# Mutations in an antibody Fv modelled against a PTS system IIAB component

The surface covered by the antibody is a largely helical, polar patch on a PTS system IIAB component from *Lacticaseibacillus paracasei*. It is rich in acidic side chains, with an arginine among them and loops at its margins. All structures and effects on binding described here are computed estimates, and none has been measured.

Target sequence: MAIIIVGHGNMPDAAKFSIKMITGLEENIFAVSLTPDQGNEDLQRQLDEILTQNTETTRWLIFTDLLGGSPNNLVTTHMFQKSGVQIISGFNLPMLLSAVLNPNQSSDQLLKECKRGIKDVIKKLRTVDTDEE

Starting heavy and light variable domains: VH: EVQLQESGPSLVKPSQTLSLTCSVTGDSITFLAISWIRKFPGNKLEYMGYIGFLGGTSYHPSLKSRISITRDTSKNQHYLQLSSVTTEDTATYYCANLARGYWGEGTLVTVSA VL: DIVLTQSPATLSVTPGDSVSLSCRASQSVGTSLHWYQQKSHESPRLLIKYASTSVSGIPSRFSGSGSGTDFTLSINSVETEDFGMYFCQQSRKSPLTFGGGTKLEIK

In silico complex, binder last:
């Protein structure tokens, strides 16, 4: 199983770096970036390079930054018919860490882990005596 | 072992269409993403375009009106067509998988009346 | 288009010399720059990928460095088999482009 992080700017590379810093893991984690001077052809070439160099990988988990953004649309257009592919938009660091540490979980479980890490922290602290989580 | 081999006519007349075939033997997954590059007299290399792993194409803007890159996955073959050729299209033509660093042997095509 | 300028155009050396070949990009390519060798009557051979990453089967005397706009291919102790053309190629932005080449020849 391999992971591709796709998005605008340096965010995919930075996410890969943060994953390595926190978990020590970097194998089978790839970044595909769209910078201001690049277009769809550049994203497609990056994706094709990863697929060509990892021909033994049968399961791909792909994280995109924005639903409806150019990176998400390109990955969806080119990958949705390939077997063993899952595409999840709107990634955050909790989601990525959960995927790396628990590679066999379902997409529903992964999305649930994503939501558990998204809090209004001050509001949660102010209601700690009454929260039923 | 992956091998790439270009084939096609070595002589083409001006205004005709240059048609080349790239045959791939070995790893079929590797052959899905193929680039076409040509080397002019004087050792200048030009990237012409490619067909991606999933079938999308990308062409050099200067060639976009005259170039077509296609493939037949059942035959493990890729095709280059360059229309309306002139003597300036005389070059050695290569197919390659640039990500893996595999290049064909190249085929010289001369455009001459 | 990103223009890659290689210098010198020709480099004459004696086997055993160490040499450096330069490639300058007209705008930043990050580390998306690759080096090829092409000998007479042969296909290009990838030497270094992503500026400095070694390629399996390539002698360790070949090394690469640089990022952004300035890149160097170094050959430590040139051997007779190393004579030929050397090209840089960027993969940062379409269209992909090659440098004009440096000819490495025997003095």
């Amino acid at each position: 199983m391999a992971i591709i992080i796709v998005g605008h700017g340096n965010m995919p590379d930075a996410a890969k770096f943060s994953i390595k810093m926190i978990t020590g893991l970097e194998e089978n984690i790839f970044a595909v970036s769209l910078t201001p001077d690049q277009g769809n052809e550049d994203l497609q070439r990056q994706l094709d390079e990863i697929l060509t160099q990892n021909t033994e990988t049968t399961r791909w988990l792909i994280f995109t930054d924005l639903l409806g953004g150019s990176p998400n649309n390109l990955v969806t257009t080119h990958m949705f018919q390939k077997s063993g592919v899952q595409i999840i938009s709107g990634f955050n660091l909790p989601m990525l860490l959960s995927a790396v540490l628990n590679p066999n979980q379902s997409s529903d479980q992964l999305l649930k882990e994503c939501k558990r890490g998204i809090k209004d922290v001050i509001k949660k602290l102010r209601t700690v005596d009454t929260d039923e989580e | 072992e992956v091998q790439l081999q270009e084939s096609g006519p070595s002589l083409v007349k001006p205004s005709q269409t240059l048609s080349l075939t790239c045959s791939v033997t070995g790893d079929s997954i590797t052959f899905l993403a193929i680039s076409w590059i040509r080397k002019f007299p004087g050792n200048k290399l030009e990237y012409m375009g490619y067909i991606g792993f999933l079938g999308g194409t990308s062409y050099h803007p200067s060639l976009k009106s005259r170039i077509s890159i296609t493939r037949d996955t059942s035959k493990n073959q890729h095709y280059l067509q360059l229309s309306s050729v002139t003597t300036e299209d005389t070059a050695t033509y290569y197919c390659a998988n640039l990500a893996r660093g595999y290049w064909g042997e190249g085929t010289l095509v001369t455009v001459s009346a | 288009d990103i223009v890659l300028t290689q210098s010198p155009a020709t480099l004459s050396v004696t086997p055993g010399d160490s040499v450096s070949l330069s490639c300058r990009a007209s705008q930043s390519v990050g580390t998306s720059l690759h080096w090829y060798q092409q000998k007479s009557h042969e296909s290009p051979r990838l030497l270094i990928k992503y500026a400095s990453t070694s390629v399996s089967g390539i002698p360790s005397r070949f090394s690469g460095s640089g990022s952004g706009t300035d890149f160097t291919l170094s050959i430590n102790s040139v051997e007779t088999e190393d004579f030929g053309m050397y090209f840089c190629q960027q993969s940062r932005k379409s269209p992909l482009t090659f440098g004009g080449g440096t000819k490495l020849e025997i003095k």

Numbering runs sequentially along each chain and follows no antibody convention. Antibody residues are marked heavy or light, and all others belong to the target.

In the starting model, light CDR3 lies over Thr35, Asp37, Gln38, Asp42 and Arg45. Heavy CDR2 reaches from Glu41 past Asp48 to Leu51, Thr52 and His78, while heavy CDR3 meets Glu49, Thr52 and Gln53. Each variant is made from, and compared with, the parent sequence, meaning the best design up to that point.

## 1. Heavy S58K

Applied to the parent sequence, heavy S58K is predicted to disfavor binding. Heavy Ser58, in CDR2, rests against Glu41 and hydrogen bonds to it, whereas the lysine variant cannot be placed reliably on the target. Although lysine complements the charge of glutamate, it may be too long for a space that suits a small hydroxyl side chain. Serine stays.

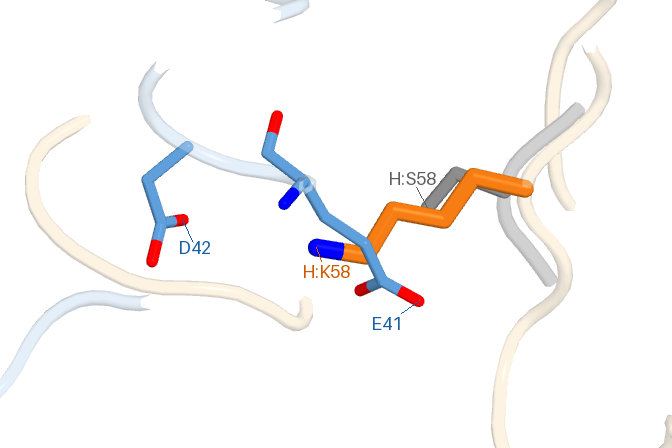
Heavy S58K near Glu41 and Asp42, with the variant laid onto the earlier design's pose; in all close-ups the old side chain is gray, the new one orange and the target's residues blue. The close-ups each come from a single predicted structure, whose polar contacts are dashed; a bond that most other predictions lack is treated as absent in the text.

## 2. Light R92Y

The computed effect of light R92Y on binding is favorable. Light Arg92, in CDR3, forms a salt bridge with Asp37, a hydrogen bond to Thr35, and backbone hydrogen bonds to Gln38 and Arg45. Tyrosine preserves the backbone bonds, hydrogen bonds to Thr35 and Asp37, and lies against Asp37 and Gln38. Light Gln27 also gains a bond to Asp37, and light Lys93 exchanges its packing on that residue for a bond to its backbone. A ring bearing a hydroxyl apparently more than compensates for the salt bridge. This variant becomes the parent sequence.

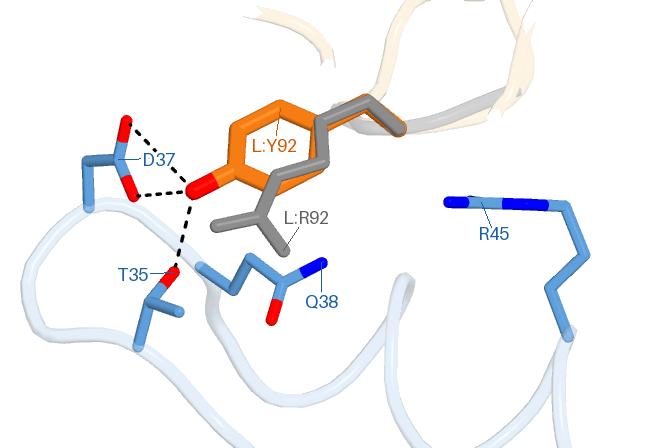
Light R92Y with Thr35, Asp37, Gln38 and Arg45.

## 3. Light L96D

When it comes to light L96D, modelled binding gets much worse. Light Leu96, in CDR3, packs against Arg45, but with aspartate no dependable arrangement of the complex emerges. Arginine offers a long aliphatic stem as well as a charge, and nonpolar contact may matter more here than a possible ion pair. Leucine is retained.

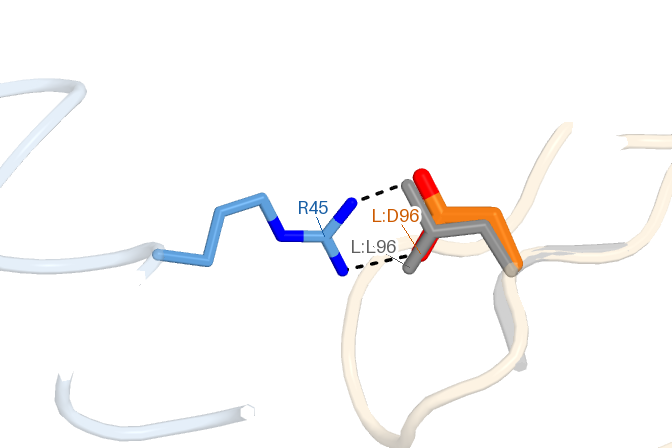
Light L96D beside Arg45.

## 4. Light S94D

Predicted affinity following light S94D decreases sharply relative to the parent sequence. Light Ser94, also in CDR3, hydrogen bonds to Asp42 and Arg45, and its backbone bonds to Asp42 as well. The aspartate variant has no well-defined binding orientation. A carboxylate cannot donate a hydrogen bond as the serine hydroxyl does, and it is probably repelled by Asp42. The mutation is discarded.

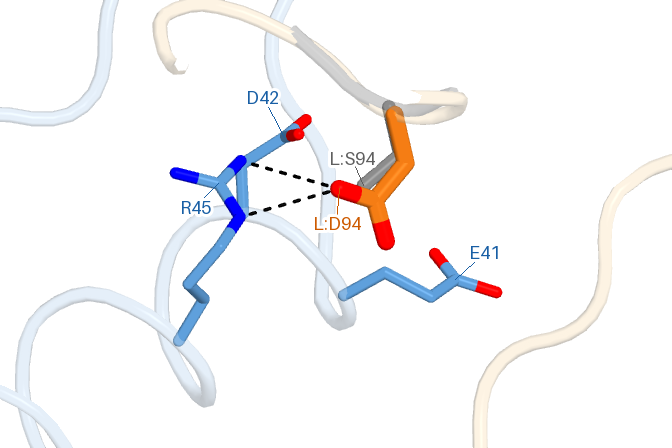
Light S94D with Glu41, Asp42 and Arg45.

## 5. Heavy D27S/light Y92F

Applied together, heavy D27S/light Y92F are expected to disfavor binding. Heavy position 27, in CDR1, makes no persistent contact with either side chain. Light Phe92 still lies against Asp37 and Gln38, but the hydrogen bonds to Thr35 and Asp37 disappear, as does the backbone bond to Arg45. Light Gln27 also releases Asp37, and some packing shifts elsewhere. Loss of the hydroxyl is the likelier cause, although the two mutations are not tested separately. Neither is kept.

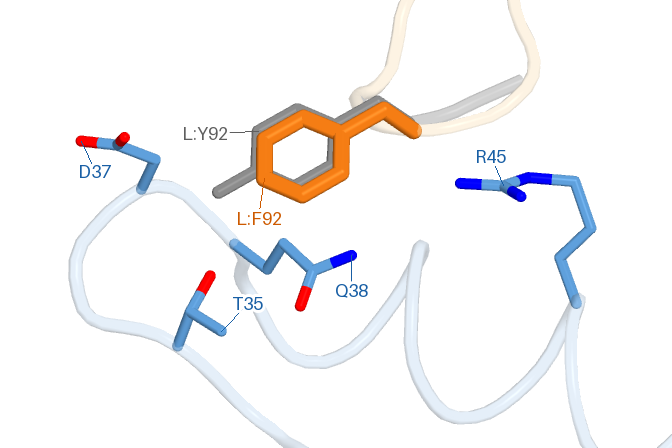
Light Y92F with Thr35, Asp37, Gln38 and Arg45.

## 6. Heavy T30D/Y50E

For heavy T30D/Y50E, the modelled effect on binding is unfavorable. Heavy Thr30, in CDR1, only grazes Thr52 and Thr55, and aspartate there has no lasting contact. In CDR2, heavy Tyr50 hydrogen bonds to Asp48, whereas glutamate brings a negative charge close to that carboxylate. Trading a hydrogen bond for repulsion plausibly explains the result, but a contribution from heavy T30D cannot be excluded. The parent sequence is unchanged.

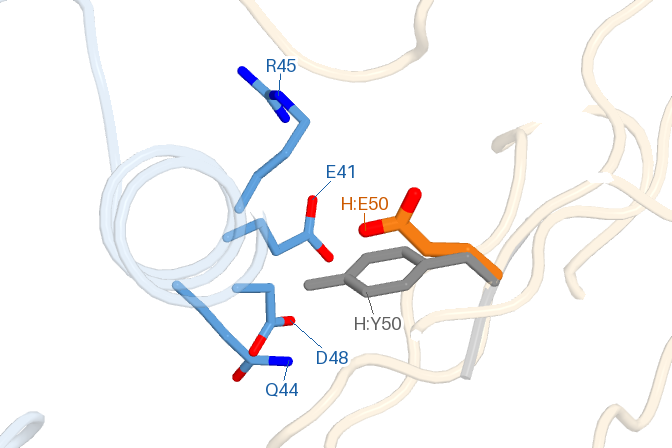
Heavy Y50E with Glu41, Gln44, Arg45 and Asp48.

## 7. Heavy L32Q/G56N

With heavy L32Q/G56N, predicted binding gets better. In CDR1, heavy Leu32 has no regular partner on the target, and glutamine just brushes Thr52. In CDR2, the backbone bond from heavy Gly56 to Gln44 gives way to an asparagine that hydrogen bonds to Asp48 and packs against His78. Heavy Phe53 additionally reaches Thr55. A neutral amide is a reasonable partner for Asp48, but the gain can be assigned only to the pair. Both mutations are carried forward.

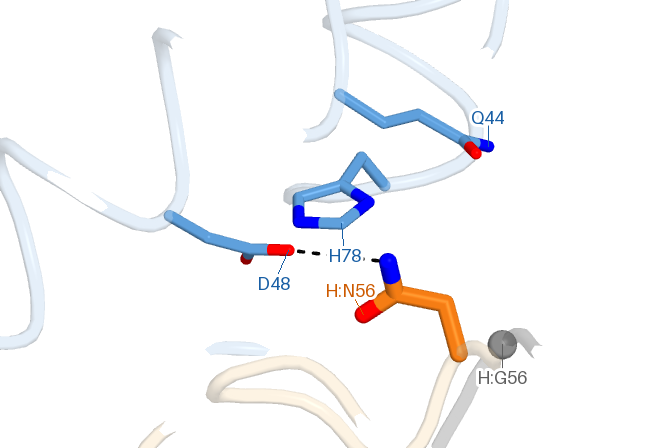
Heavy G56N with Gln44, Asp48 and His78.

## 8. Heavy F31N

Computed affinity for the target increases following heavy F31N. Heavy Phe31, in CDR1, forms no stable contact, while asparagine settles against Thr55 and makes a backbone hydrogen bond to Thr52. Heavy Phe53 in turn loses its contact with Thr55. The smaller, polar residue may let the loop approach the end of the target helix more closely. This variant is the new parent sequence.

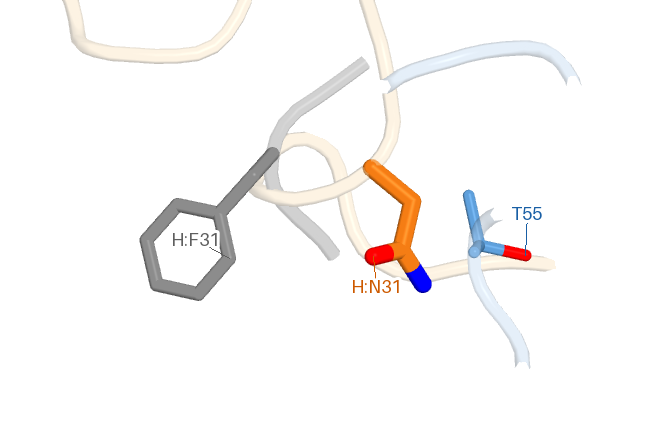
Heavy F31N beside Thr55.

## 9. Heavy A99V

Introduced into the parent sequence, heavy A99V is predicted to disfavor binding. Heavy Ala99, in CDR3, packs against Glu49 and Gln53 and bonds to Gln53 through its backbone. Valine keeps the packing but loses that bond, perhaps because its branched side chain shifts the loop. However, heavy Arg100 gains contacts with Thr52 and Gln53, and light Lys49 bonds to Gln53, so the contacts do not fully explain the decline. Alanine stays.

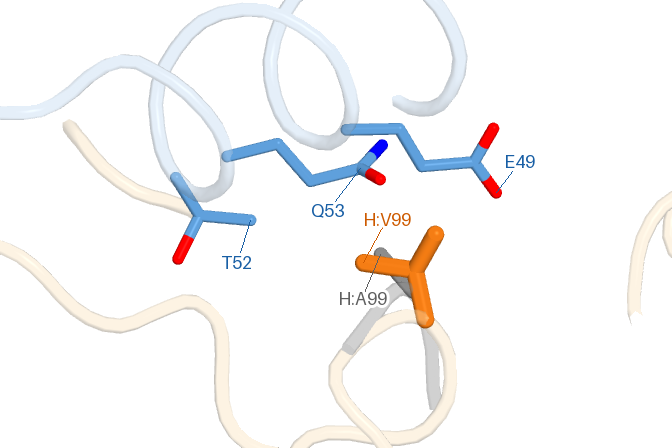
Heavy A99V with Glu49, Thr52 and Gln53.

## 10. Light Y92D

The predicted effect of light Y92D is strongly unfavorable. Light Tyr92 engages Thr35, Asp37, Gln38 and Arg45, whereas the aspartate variant yields no trustworthy model of the complex. Aspartate lacks the ring and the hydrogen bond donor, and would presumably place a like charge near Asp37. Tyrosine is retained.

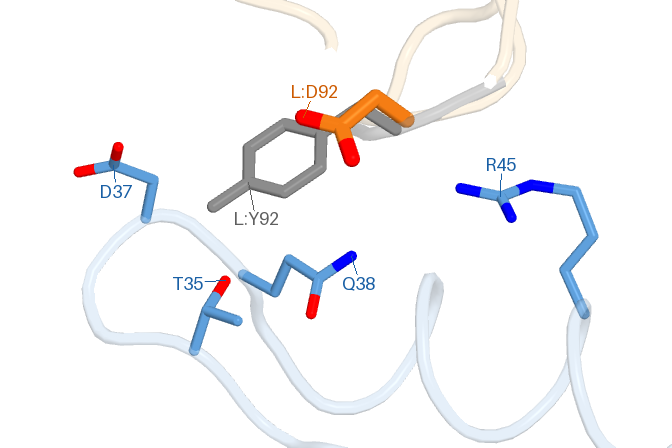
Light Y92D with Thr35, Asp37, Gln38 and Arg45.

## 11. Light S32R

As for light S32R, modelled binding stays about where it was. Light Ser32, in CDR1, makes no sustained contact. Arginine forms a salt bridge with Glu49 and packs against Gln46, but also approaches the positive charge of Arg45, which loses its bonds to light Ser94 and the backbone of light Tyr92. Heavy Arg100 gains a bond to the Thr52 backbone. Gains and losses appear to cancel, and the mutation is not adopted.

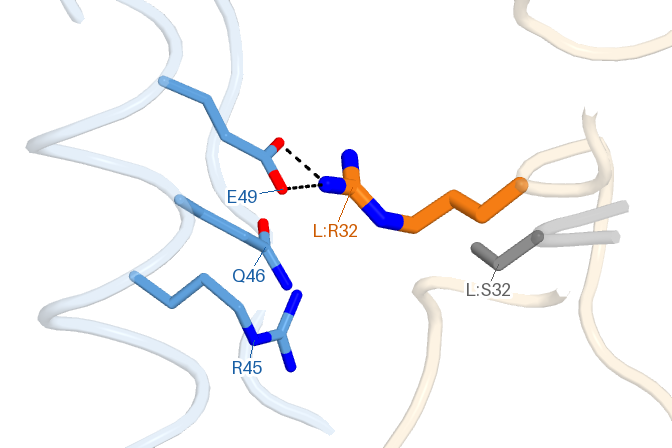
Light S32R with Arg45, Gln46 and Glu49.

## 12. Heavy F53L

Relative to the parent sequence, predicted affinity increases with heavy F53L. At this CDR2 position, phenylalanine and leucine both pack against Asp48, Leu51 and Thr52, so an aromatic ring seems unnecessary. Heavy Arg100 bonds to the Thr52 backbone and lies against Gln53, while light Tyr92 loses its backbone bond to Arg45. The smaller leucine may fit the helix better, although the contacts alone do not establish why it is preferred. The mutation joins the parent sequence.

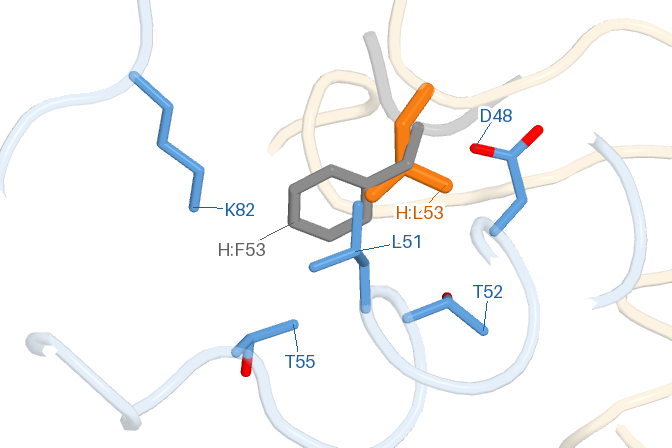
Heavy F53L with Asp48, Leu51, Thr52, Thr55 and Lys82.

## 13. Heavy A99V

Applied to the parent sequence that now carries heavy Leu53, heavy A99V is predicted to be roughly binding-neutral. Valine again loses the backbone bond to Gln53, and here adds packing on that residue to the existing contact with Glu49. Light Lys49 and light Tyr50 bond to Gln53, and the backbone of heavy Leu53 bonds to Asp48. These gains may offset the loss, suggesting that the cost of valine depends on its surroundings. Alanine is kept.

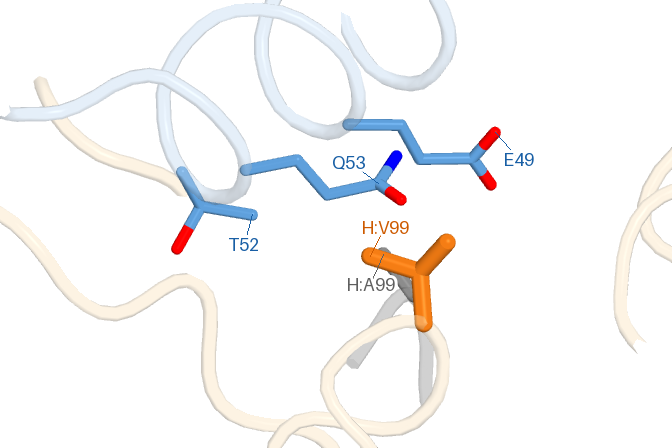
Heavy A99V with Glu49, Thr52 and Gln53, in the heavy Leu53 background.

## 14. Heavy I29V

The computed effect of heavy I29V is essentially null. Although heavy Ile29, in CDR1, touches Thr55 in the starting model, it has no consistent contact in the parent sequence, and neither does valine. Trimming a side chain that does not engage the target understandably changes little. Isoleucine remains.

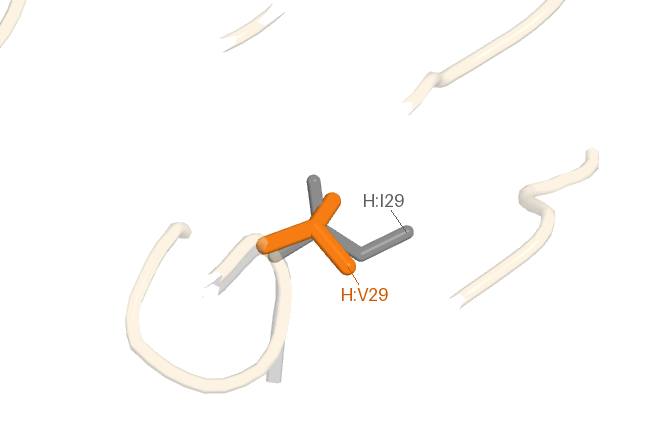
Heavy I29V, with no target residue close enough to be drawn.

## The resulting design

The best design is variant 12, which combines heavy F31N/L32Q/F53L/G56N with light R92Y. Its interface is modelled with confidence, and its predicted binding is far better than that of the starting antibody.

Final sequences: VH: EVQLQESGPSLVKPSQTLSLTCSVTGDSITNQAISWIRKFPGNKLEYMGYIGLLGNTSYHPSLKSRISITRDTSKNQHYLQLSSVTTEDTATYYCANLARGYWGEGTLVTVSA VL: DIVLTQSPATLSVTPGDSVSLSCRASQSVGTSLHWYQQKSHESPRLLIKYASTSVSGIPSRFSGSGSGTDFTLSINSVETEDFGMYFCQQSYKSPLTFGGGTKLEIK

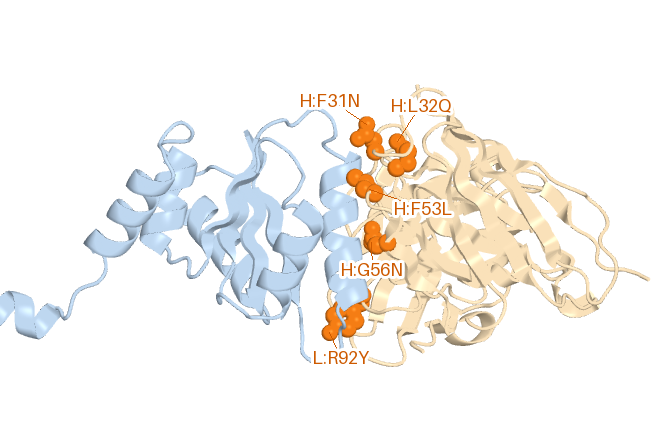
The whole final complex, with the target pale blue, the antibody pale orange and side chains that differ from the start shown as orange spheres.

## What the target asks of a binder

The predictions favor neutral hydrogen bond donors opposite the acidic residues of this surface. Light Tyr92 supplies a ring and a hydroxyl at Thr35, Asp37 and Gln38, while light Ser94 and heavy Ser58 offer small hydroxyls to Asp42 and Glu41. Heavy Tyr50 and heavy Asn56 serve Asp48, the latter adopted only together with heavy Gln32.

Along the helix, the models prefer modest nonpolar side chains: light Leu96 against Arg45, heavy Leu53 against Leu51 and Thr52, and heavy Ala99 at Glu49 and Gln53, where valine is at best neutral. Near Thr52 and Thr55, they favor the small polar heavy Asn31 over phenylalanine.

The predictions argue most strongly against aspartate at light positions 92, 94 and 96, and probably against glutamate at heavy 50. Nor is added positive charge rewarded, since lysine at heavy 58 lowers computed affinity and arginine at light 32 brings no net gain. On this patch, fit and hydrogen bonding appear to be better guides than opposite charge alone.